Side-chain changes in a minibinder against a bacterial DUF4160 domain-containing protein

The chemical problem at this site on the bacterial DUF4160 domain-containing protein was a mixed surface. Its strands presented aromatic rings, which tend to favor burial, next to charged side chains and backbone groups, which need water or a polar partner. All structures and binding outcomes here were computed, and none came from an assay.

Target sequence: MQKSGLCYEKFVTNEMPMPTVLLLLGWRLFFYANEGSEPIHIHCRKGDMECKFWLNTQSFDIEEAFSFNVTRAEKRVIRKIIFEHFEYIEKQWELFQGGRNEKTRR

Starting binder, 94 residues: QRRRRFFRTDKPLELALRNGTSDPLVVEVFDEDGNLIDRVTVEPGDTSTIIIEGDEVDVTLTWAGKTDMASIYGGNVTVTLDPDHLDIDSYPVQ

Co-folded model of the target and the binder:
């Protein structure tokens, strides 16, 4: 199986962990396990649709980084999912970042 | 459909394009009003970088008779075209 993930902002490894945060209504919300220097964000994928949102935890708001082939109707769906699960996503981000730091030696 | 920005940067948008296929990749960049502001053809095996004034654009990517669309809201954006797959991602400006 060939994945374009090999060409993202990733390090030189052939495969990059992409932990799933949430699966809902056909949308997969996930993080990339690269660098970790980015502000809190979430990647979303459903079929050929992809998007990325930055989370502002001070204002409980999101800012779209990009959308790729996302229909207007599905953008409303994914935005609603992100807002409804905002605190959960934030908690998973914190756990993911903390776990990554402790596991980098291993 | 005005978007408020809270991760604004003062650097121009940089669009990095890589064509790993055997077909030309034609990229057209449009502003919020739908005006074409740039067009680049990335030949097979080549890379190209577009520097865009402003931080919000729509982009069409045409290759092998297919056209994909992206909306980009700032940051550095990488577009990679593999033989069977087109990918896009973004990251904060350094």
């Amino acid at each position: 199986m060939q994945k374009s993930g090999l060409c993202y902002e990733k390090f030189v490894t052939n495969e990059m962990p992409m932990p799933t945060v949430l699966l809902l209504l056909g949308w997969r919300l996930f993080f990339y396990a690269n660098e970790g220097s980015e502000p809190i964000h979430i990647h979303c994928r459903k079929g050929d649709m992809e998007c990325k949102f930055w989370l502002n935890t001070q204002s409980f708001d999101i800012e779209e980084a990009f959308s790729f082939n996302v229909t207007r109707a599905e953008k409303r769906v994914i935005r609603k999912i992100i807002f409804e699960h905002f605190e959960y996503i934030e908690k998973q981000w914190e756990l993911f970042q903390g776990g990554r730091n402790e596991k980098t030696r291993r | 459909q005005r978007r408020r920005r809270f991760f604004r940067t003062d650097k121009p948008l940089e669009l990095a394009l890589r064509n790993g296929t055997s077909d030309p990749l034609v990229v057209e960049v449009f502003d919020e009003d739908g005006n074409l502001i740039d067009r680049v053809t990335v030949e097979p095996g080549d890379t190209s970088t577009i520097i865009i004034e402003g931080d919000e654009v729509d982009v069409t990517l045409t290759w092998a008779g297919k056209t994909d669309m992206a909306s980009i809201y700032g940051g550095n954006v990488t577009v990679t075209l593999d033989p069977d797959h087109l990918d896009i991602d973004s990251y904060p400006v350094q």

In the starting model, binder Met69, Ser71 and Tyr73 paired backbone to backbone with target Asn69, Ser67 and Ala65. Binder residues 86 to 92 and an N-terminal loop added side-chain contacts. Each step was made on the best design so far, the parent, and compared with it.

Step 1, variant F7V/A70T, had far lower predicted affinity than the parent. Binder Phe7, in the loop, had rested against target Pro39 and Trp54, while Ala70, on the pairing strand, had grazed target Ser67 and Phe68. The variant could not be placed reliably. Lost aromatic packing or crowding by the branched threonine could each have contributed.

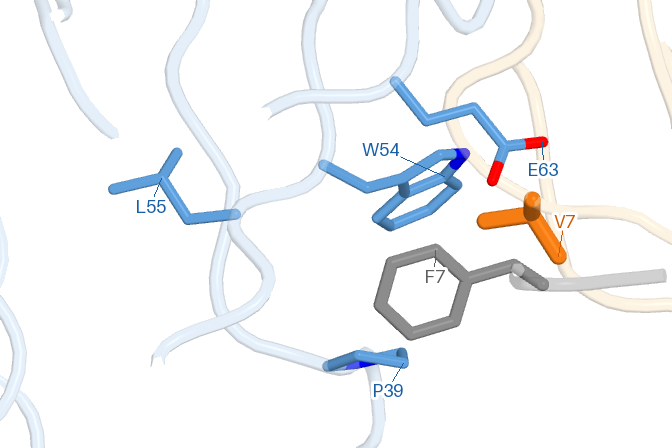
F7V overlaid on the parent's pose near target Pro39, Trp54, Leu55 and Glu63, with the old side chain gray, the new one orange and target residues blue. In every panel, a dashed line is a polar contact in that particular model; the text follows the consensus of the predictions, so the two can differ.

In step 2, R5N weakened predicted affinity. Binder loop residue Arg5 had formed a salt bridge with target Glu63, which a short, neutral asparagine cannot do. That may have been the cost in this parent, though no dependable pose emerged to check it.

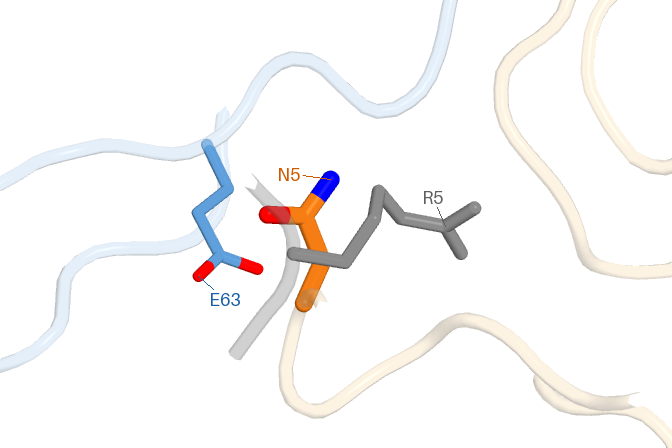
R5N beside target Glu63.

With R3Y in place for step 3, the binder was predicted to underperform the parent. Its loop residue Arg3 had only brushed target Glu63, and the variant's placement was uncertain, so the contacts did not explain the loss.

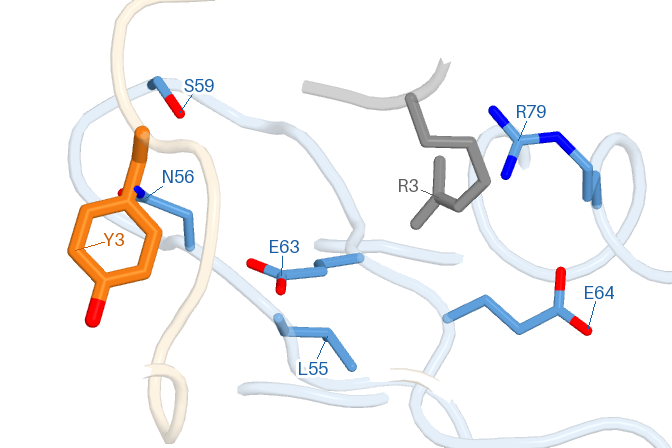
R3Y overlaid on the parent's pose, near target residues including Asn56, Glu63 and Glu64.

Step 4, M69N/L86V, made the binder bind far better in the prediction, and this became the parent. Binder Asn69 kept the backbone hydrogen bonds that methionine had made with target Asn69. On another binder strand, Val86 lay against target Phe68 as leucine had. Valine generally suits strands, but the unchanged contacts neither explained the gain nor showed which change produced it.

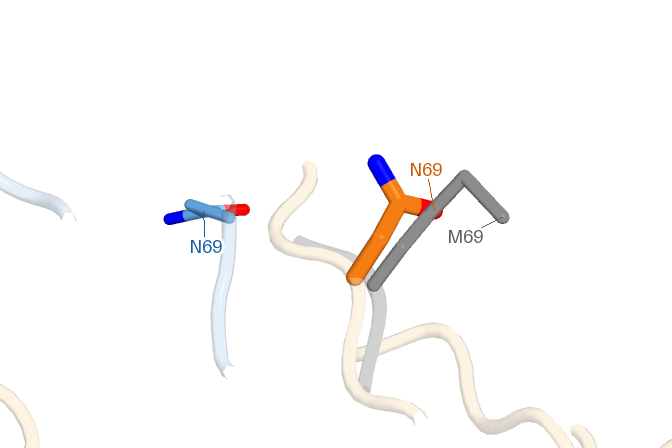
The binder's M69N beside target Asn69.

In the step 5 mutant, R5K/D68Q, predicted binding was greatly diminished. Binder Arg5 had leaned on target Glu63, by now without a salt bridge. Binder Asp68, on the pairing strand, had touched target Phe68 and hydrogen-bonded to target Asn69. The longer, neutral glutamine may have fitted poorly there, but no trustworthy pose resulted and the lysine could have shared the blame.

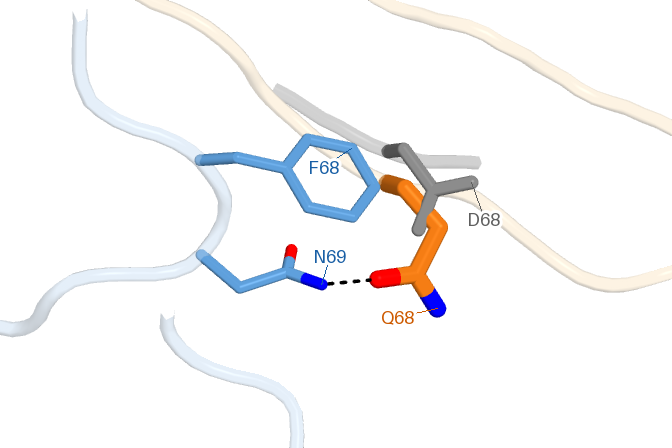
D68Q beside target Phe68 and Asn69.

Step 6, variant F6L/D89H, had lower computed affinity than the parent. Binder loop residue Phe6 had covered target Trp54, Leu55 and Asn56, of which leucine kept only Asn56, alongside a backbone hydrogen bond to target Glu63. Binder strand residue Asp89 had formed a salt bridge with target Lys52, whereas histidine found no lasting partner. Either loss might have mattered.

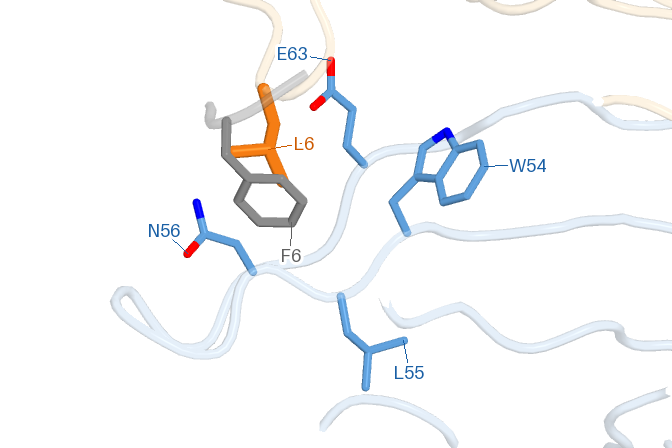
F6L with target Trp54, Leu55, Asn56 and Glu63.

In step 7, Y73V/Y91I weakened modelled affinity. Binder Val73 kept the backbone pairing with target Ala65 and the contact with Glu64, but no longer packed against Ala65. Binder strand position 91 lost its light touch on target Glu38. The smaller side chains probably covered less of the target, although neither was tested alone.

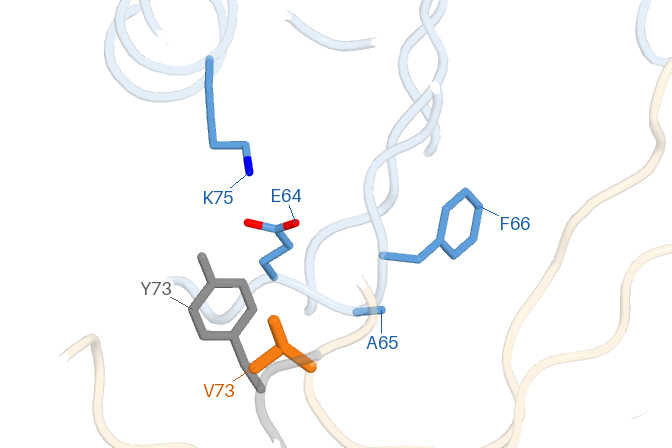
Y73V with target Glu64, Ala65, Phe66 and Lys75.

With D68I/D89H in place for step 8, the binder was predicted to fall far short of the parent, and its position on the target was unresolved. Isoleucine had no side-chain group to reproduce the hydrogen bond from binder Asp68 to target Asn69, and histidine again removed the charge facing target Lys52. The drop was larger than in step 6, which hinted at position 68 without isolating it.

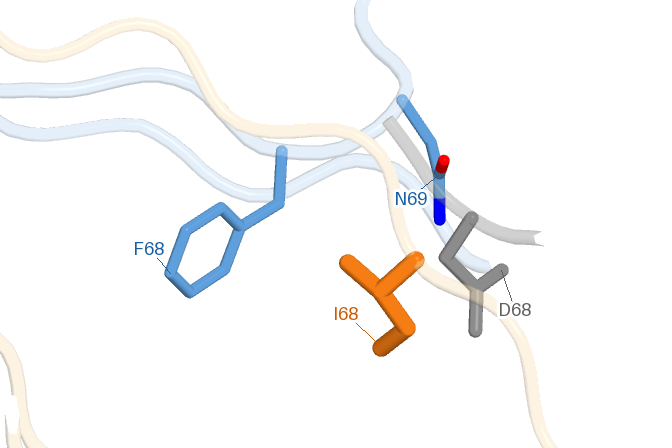
D68I beside target Phe68 and Asn69.

Step 9, L61A/V86N, made predicted binding far worse. Both binder strand residues had faced target Phe68, with Val86 packed against it and Leu61 just reaching it. No reliable complex was obtained. Shrinking one side chain and making the other polar plausibly spoiled the ring's nonpolar surroundings, or the binder's own packing.

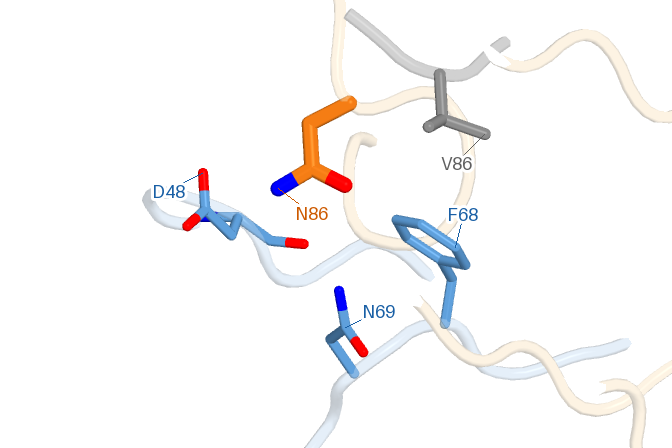
V86N overlaid on the parent's pose near target Asp48, Phe68 and Asn69.

In the step 10 mutant, R5N/Y91R, predicted binding was enhanced, and both changes were carried forward. Binder Asn5 only skimmed target Glu63, where arginine had packed, and Arg91 touched target Glu38 as lightly as tyrosine had. Elsewhere, binder Asp89 came near the like charge of Glu38, and binder Ser90 lost its packing against target Phe66. These contacts did not explain a gain. Since R5N alone had hurt an earlier parent, a positive Arg91 near acidic Glu38 was a possible cause, but the background had also changed.

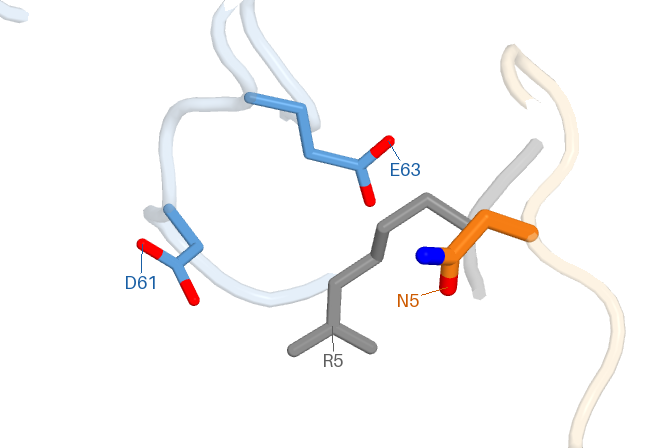
R5N with target Asp61 and Glu63.

Step 11, variant A70S/S71Y, had far lower expected affinity than the parent. Binder Ser71 had shared a backbone hydrogen bond with target Ser67, and Ala70 had sat at the fringe of target Ser67 and Phe68. A bulky ring or a new hydroxyl in the middle of the pairing strand may have disturbed the fit, but the modelled arrangement was too uncertain to tell.

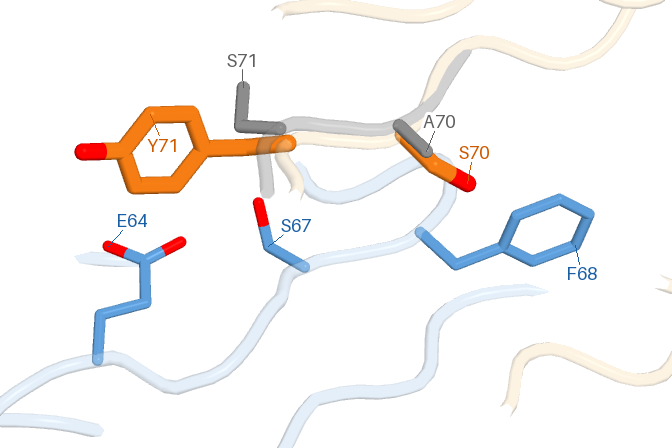
A70S/S71Y overlaid on the parent's pose near target Glu64, Ser67 and Phe68.

In step 12, S90Y/P92Y sharply weakened predicted affinity. Binder strand position 90 exchanged a backbone hydrogen bond to target Lys52 for packing against Lys52, Trp54, Ala65 and Phe66. In the adjoining loop, binder Tyr92 kept proline's contacts with target Glu38 and Trp54, adding Pro39 and a backbone hydrogen bond to Glu38. Binder Asp89 lost both its salt bridge and its unfavorable approach to Glu38. Broader contact did not help, perhaps because fitting two large rings strained this segment.

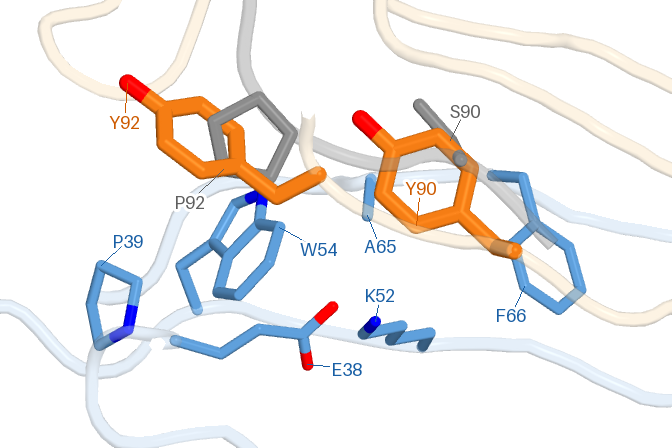
S90Y/P92Y with target Glu38, Pro39, Lys52, Trp54, Ala65 and Phe66.

With G75V in place for step 13, the binder was predicted to outbind the parent, and it replaced it. Binder loop residue Gly75 had made no consistent contact, whereas valine reached target Trp54 and Ala65, probably burying more nonpolar surface. Binder Ser90 also gained a hydrogen bond to target Lys52 and regained contact with Phe66. Binder Asp89 left the vicinity of target Glu38 and lost its salt bridge to Lys52, so that bridge appeared dispensable here.

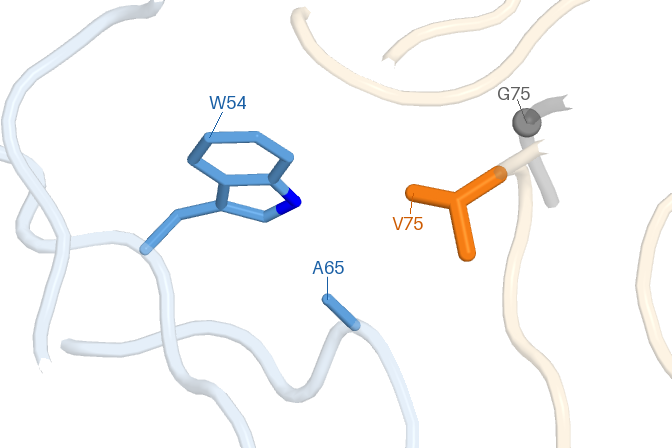
G75V with target Trp54 and Ala65.

Step 14, R3E, made no appreciable difference to predicted binding, and the parent was retained. Binder Arg3 had only grazed target Glu63, and glutamate made no stable contact. Tolerance of a charge reversal suggested that charge at this position contributed little.

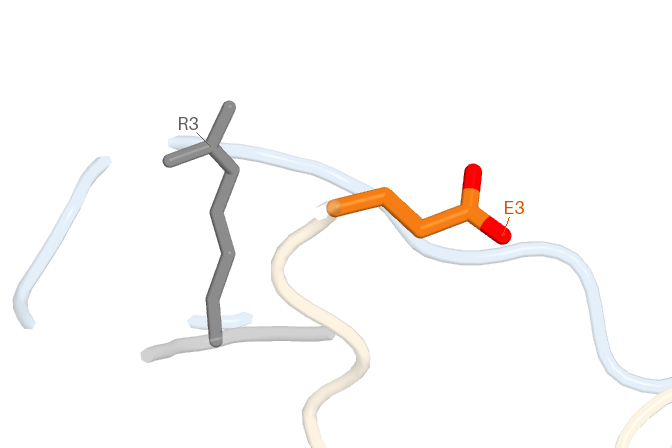
R3E with the parent overlaid on the variant's pose and no target residue close enough to draw.

In the step 15 mutant, R3L/A70T, computed binding was greatly diminished, with no credible pose. Binder Arg3 had been marginally in touch with target Glu63, and Ala70 with target Ser67 and Phe68. Every variant that enlarged Ala70 had fared badly, suggesting limited room. However, each carried a second change, and position 3 had itself responded poorly to tyrosine.

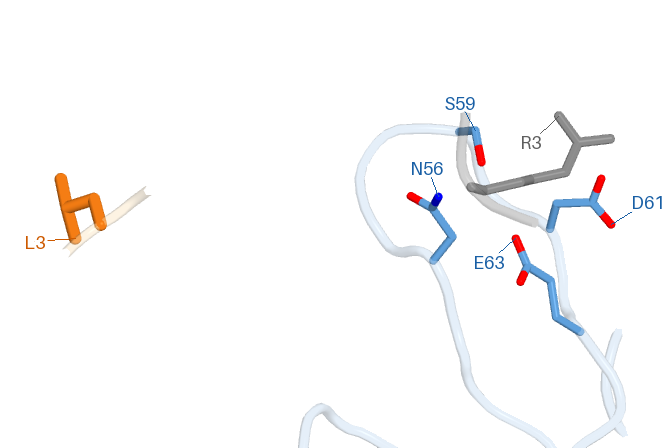
R3L overlaid on the parent's pose near target Asn56, Ser59, Asp61 and Glu63.

Step 16, variant I88K, had far lower predicted affinity than the parent. Binder strand residue Ile88 had nestled against target Phe66 and Phe68, while lysine held no steady contact. The binder shifted, so that its Ala70 and Val79 met Phe68 in place of Asp68 and Val86. A flexible, charged side chain was probably a poor cover for this aromatic patch.

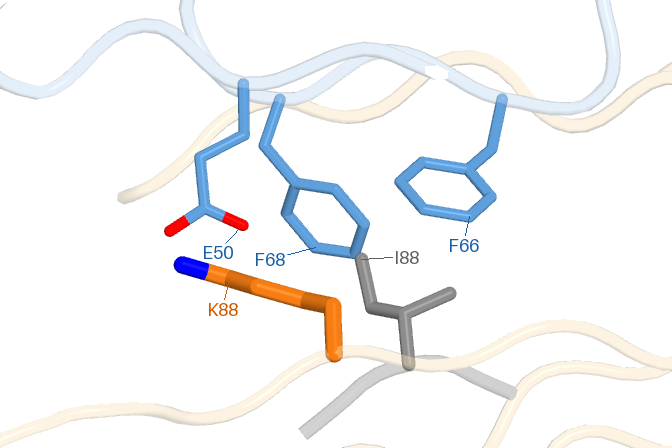
I88K with target Glu50, Phe66 and Phe68.

In step 17, D68K severely weakened modelled affinity. Binder Lys68 still touched target Phe68 and formed a salt bridge with target Asp48, but lost aspartate's hydrogen bond to target Asn69. Backbone hydrogen bonds from binder Asn69 to target Asn69 and from binder Ser90 to target Lys52 also went, as did binder Pro92's contact with target Trp54. The new ion pair apparently could not pay for the wider disruption.

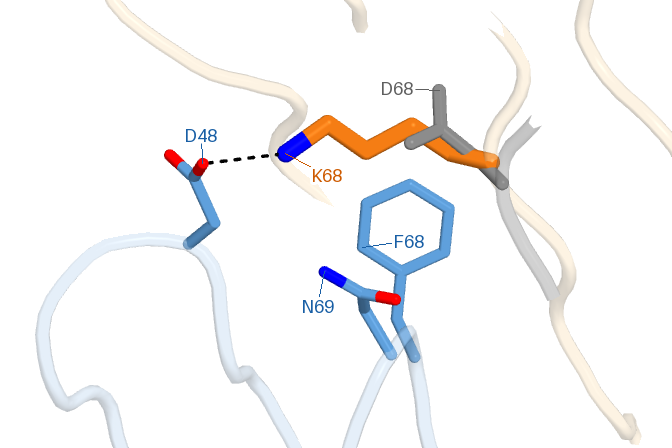
D68K with target Asp48, Phe68 and Asn69.

With V79F in place for step 18, the binder was predicted to outbind the parent, and the change was kept. Binder strand residue Val79 had made no steady contact, whereas phenylalanine reached target Phe68. The larger side chain probably extended the nonpolar cover already supplied by binder Val86 and Ile88.

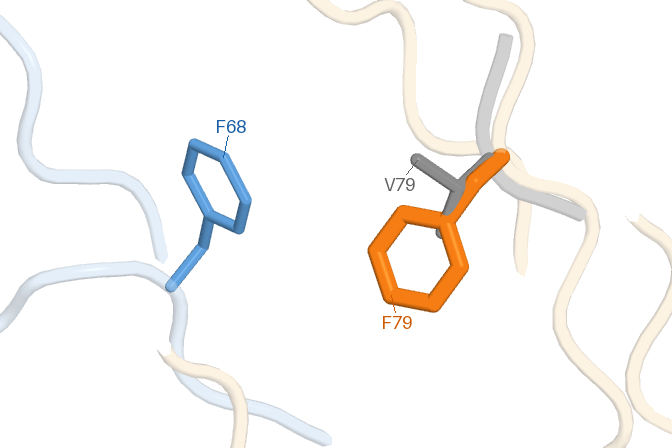
V79F beside target Phe68.

The best design overall carried R5N/M69N/G75V/V79F/L86V/Y91R. It was predicted to bind far better than the start, and its interface was modelled with confidence.

Final binder: QRRRNFFRTDKPLELALRNGTSDPLVVEVFDEDGNLIDRVTVEPGDTSTIIIEGDEVDVTLTWAGKTDNASIYGVNVTFTLDPDHVDIDSRPVQ

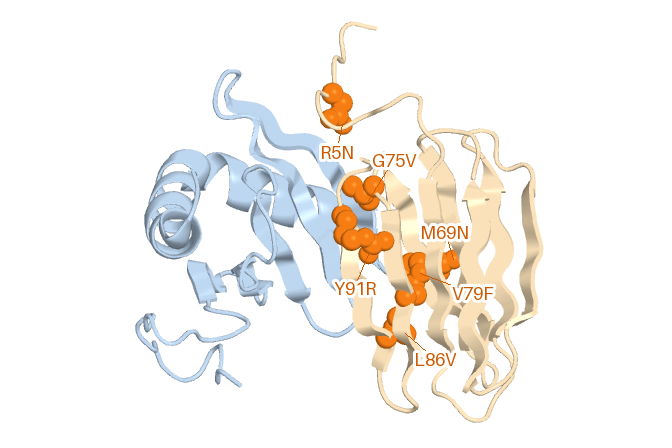
The whole final complex, with the target pale blue, the binder pale orange and side chains that differ from the start as orange spheres.

Taken together, the predictions favored a binder strand whose positions 69, 71 and 73 paired with the backbone of target Asn69, Ser67 and Ala65. Along it they favored aspartate at 68 to hydrogen-bond with target Asn69 and, on the weaker evidence of paired changes, asparagine at 69, small residues at 70 and 71, and tyrosine at 73. They also favored nonpolar cover for the target's aromatics: binder Phe79, Val86 and Ile88 around target Phe68, with Ile88 reaching Phe66, and binder Phe7, Val75 and Pro92 against target Trp54.

The predictions disfavored lysine at binder positions 68 and 88. They also went against variants that made 86 polar, trimmed the rings at 6, 7 or 73, or put tyrosines at both 90 and 92, though none of those changes was isolated. Salt bridges were an unreliable guide, and the final interface had none. The most clearly attributable gains in predicted affinity came from nonpolar side chains that reached a target ring from previously unengaged positions.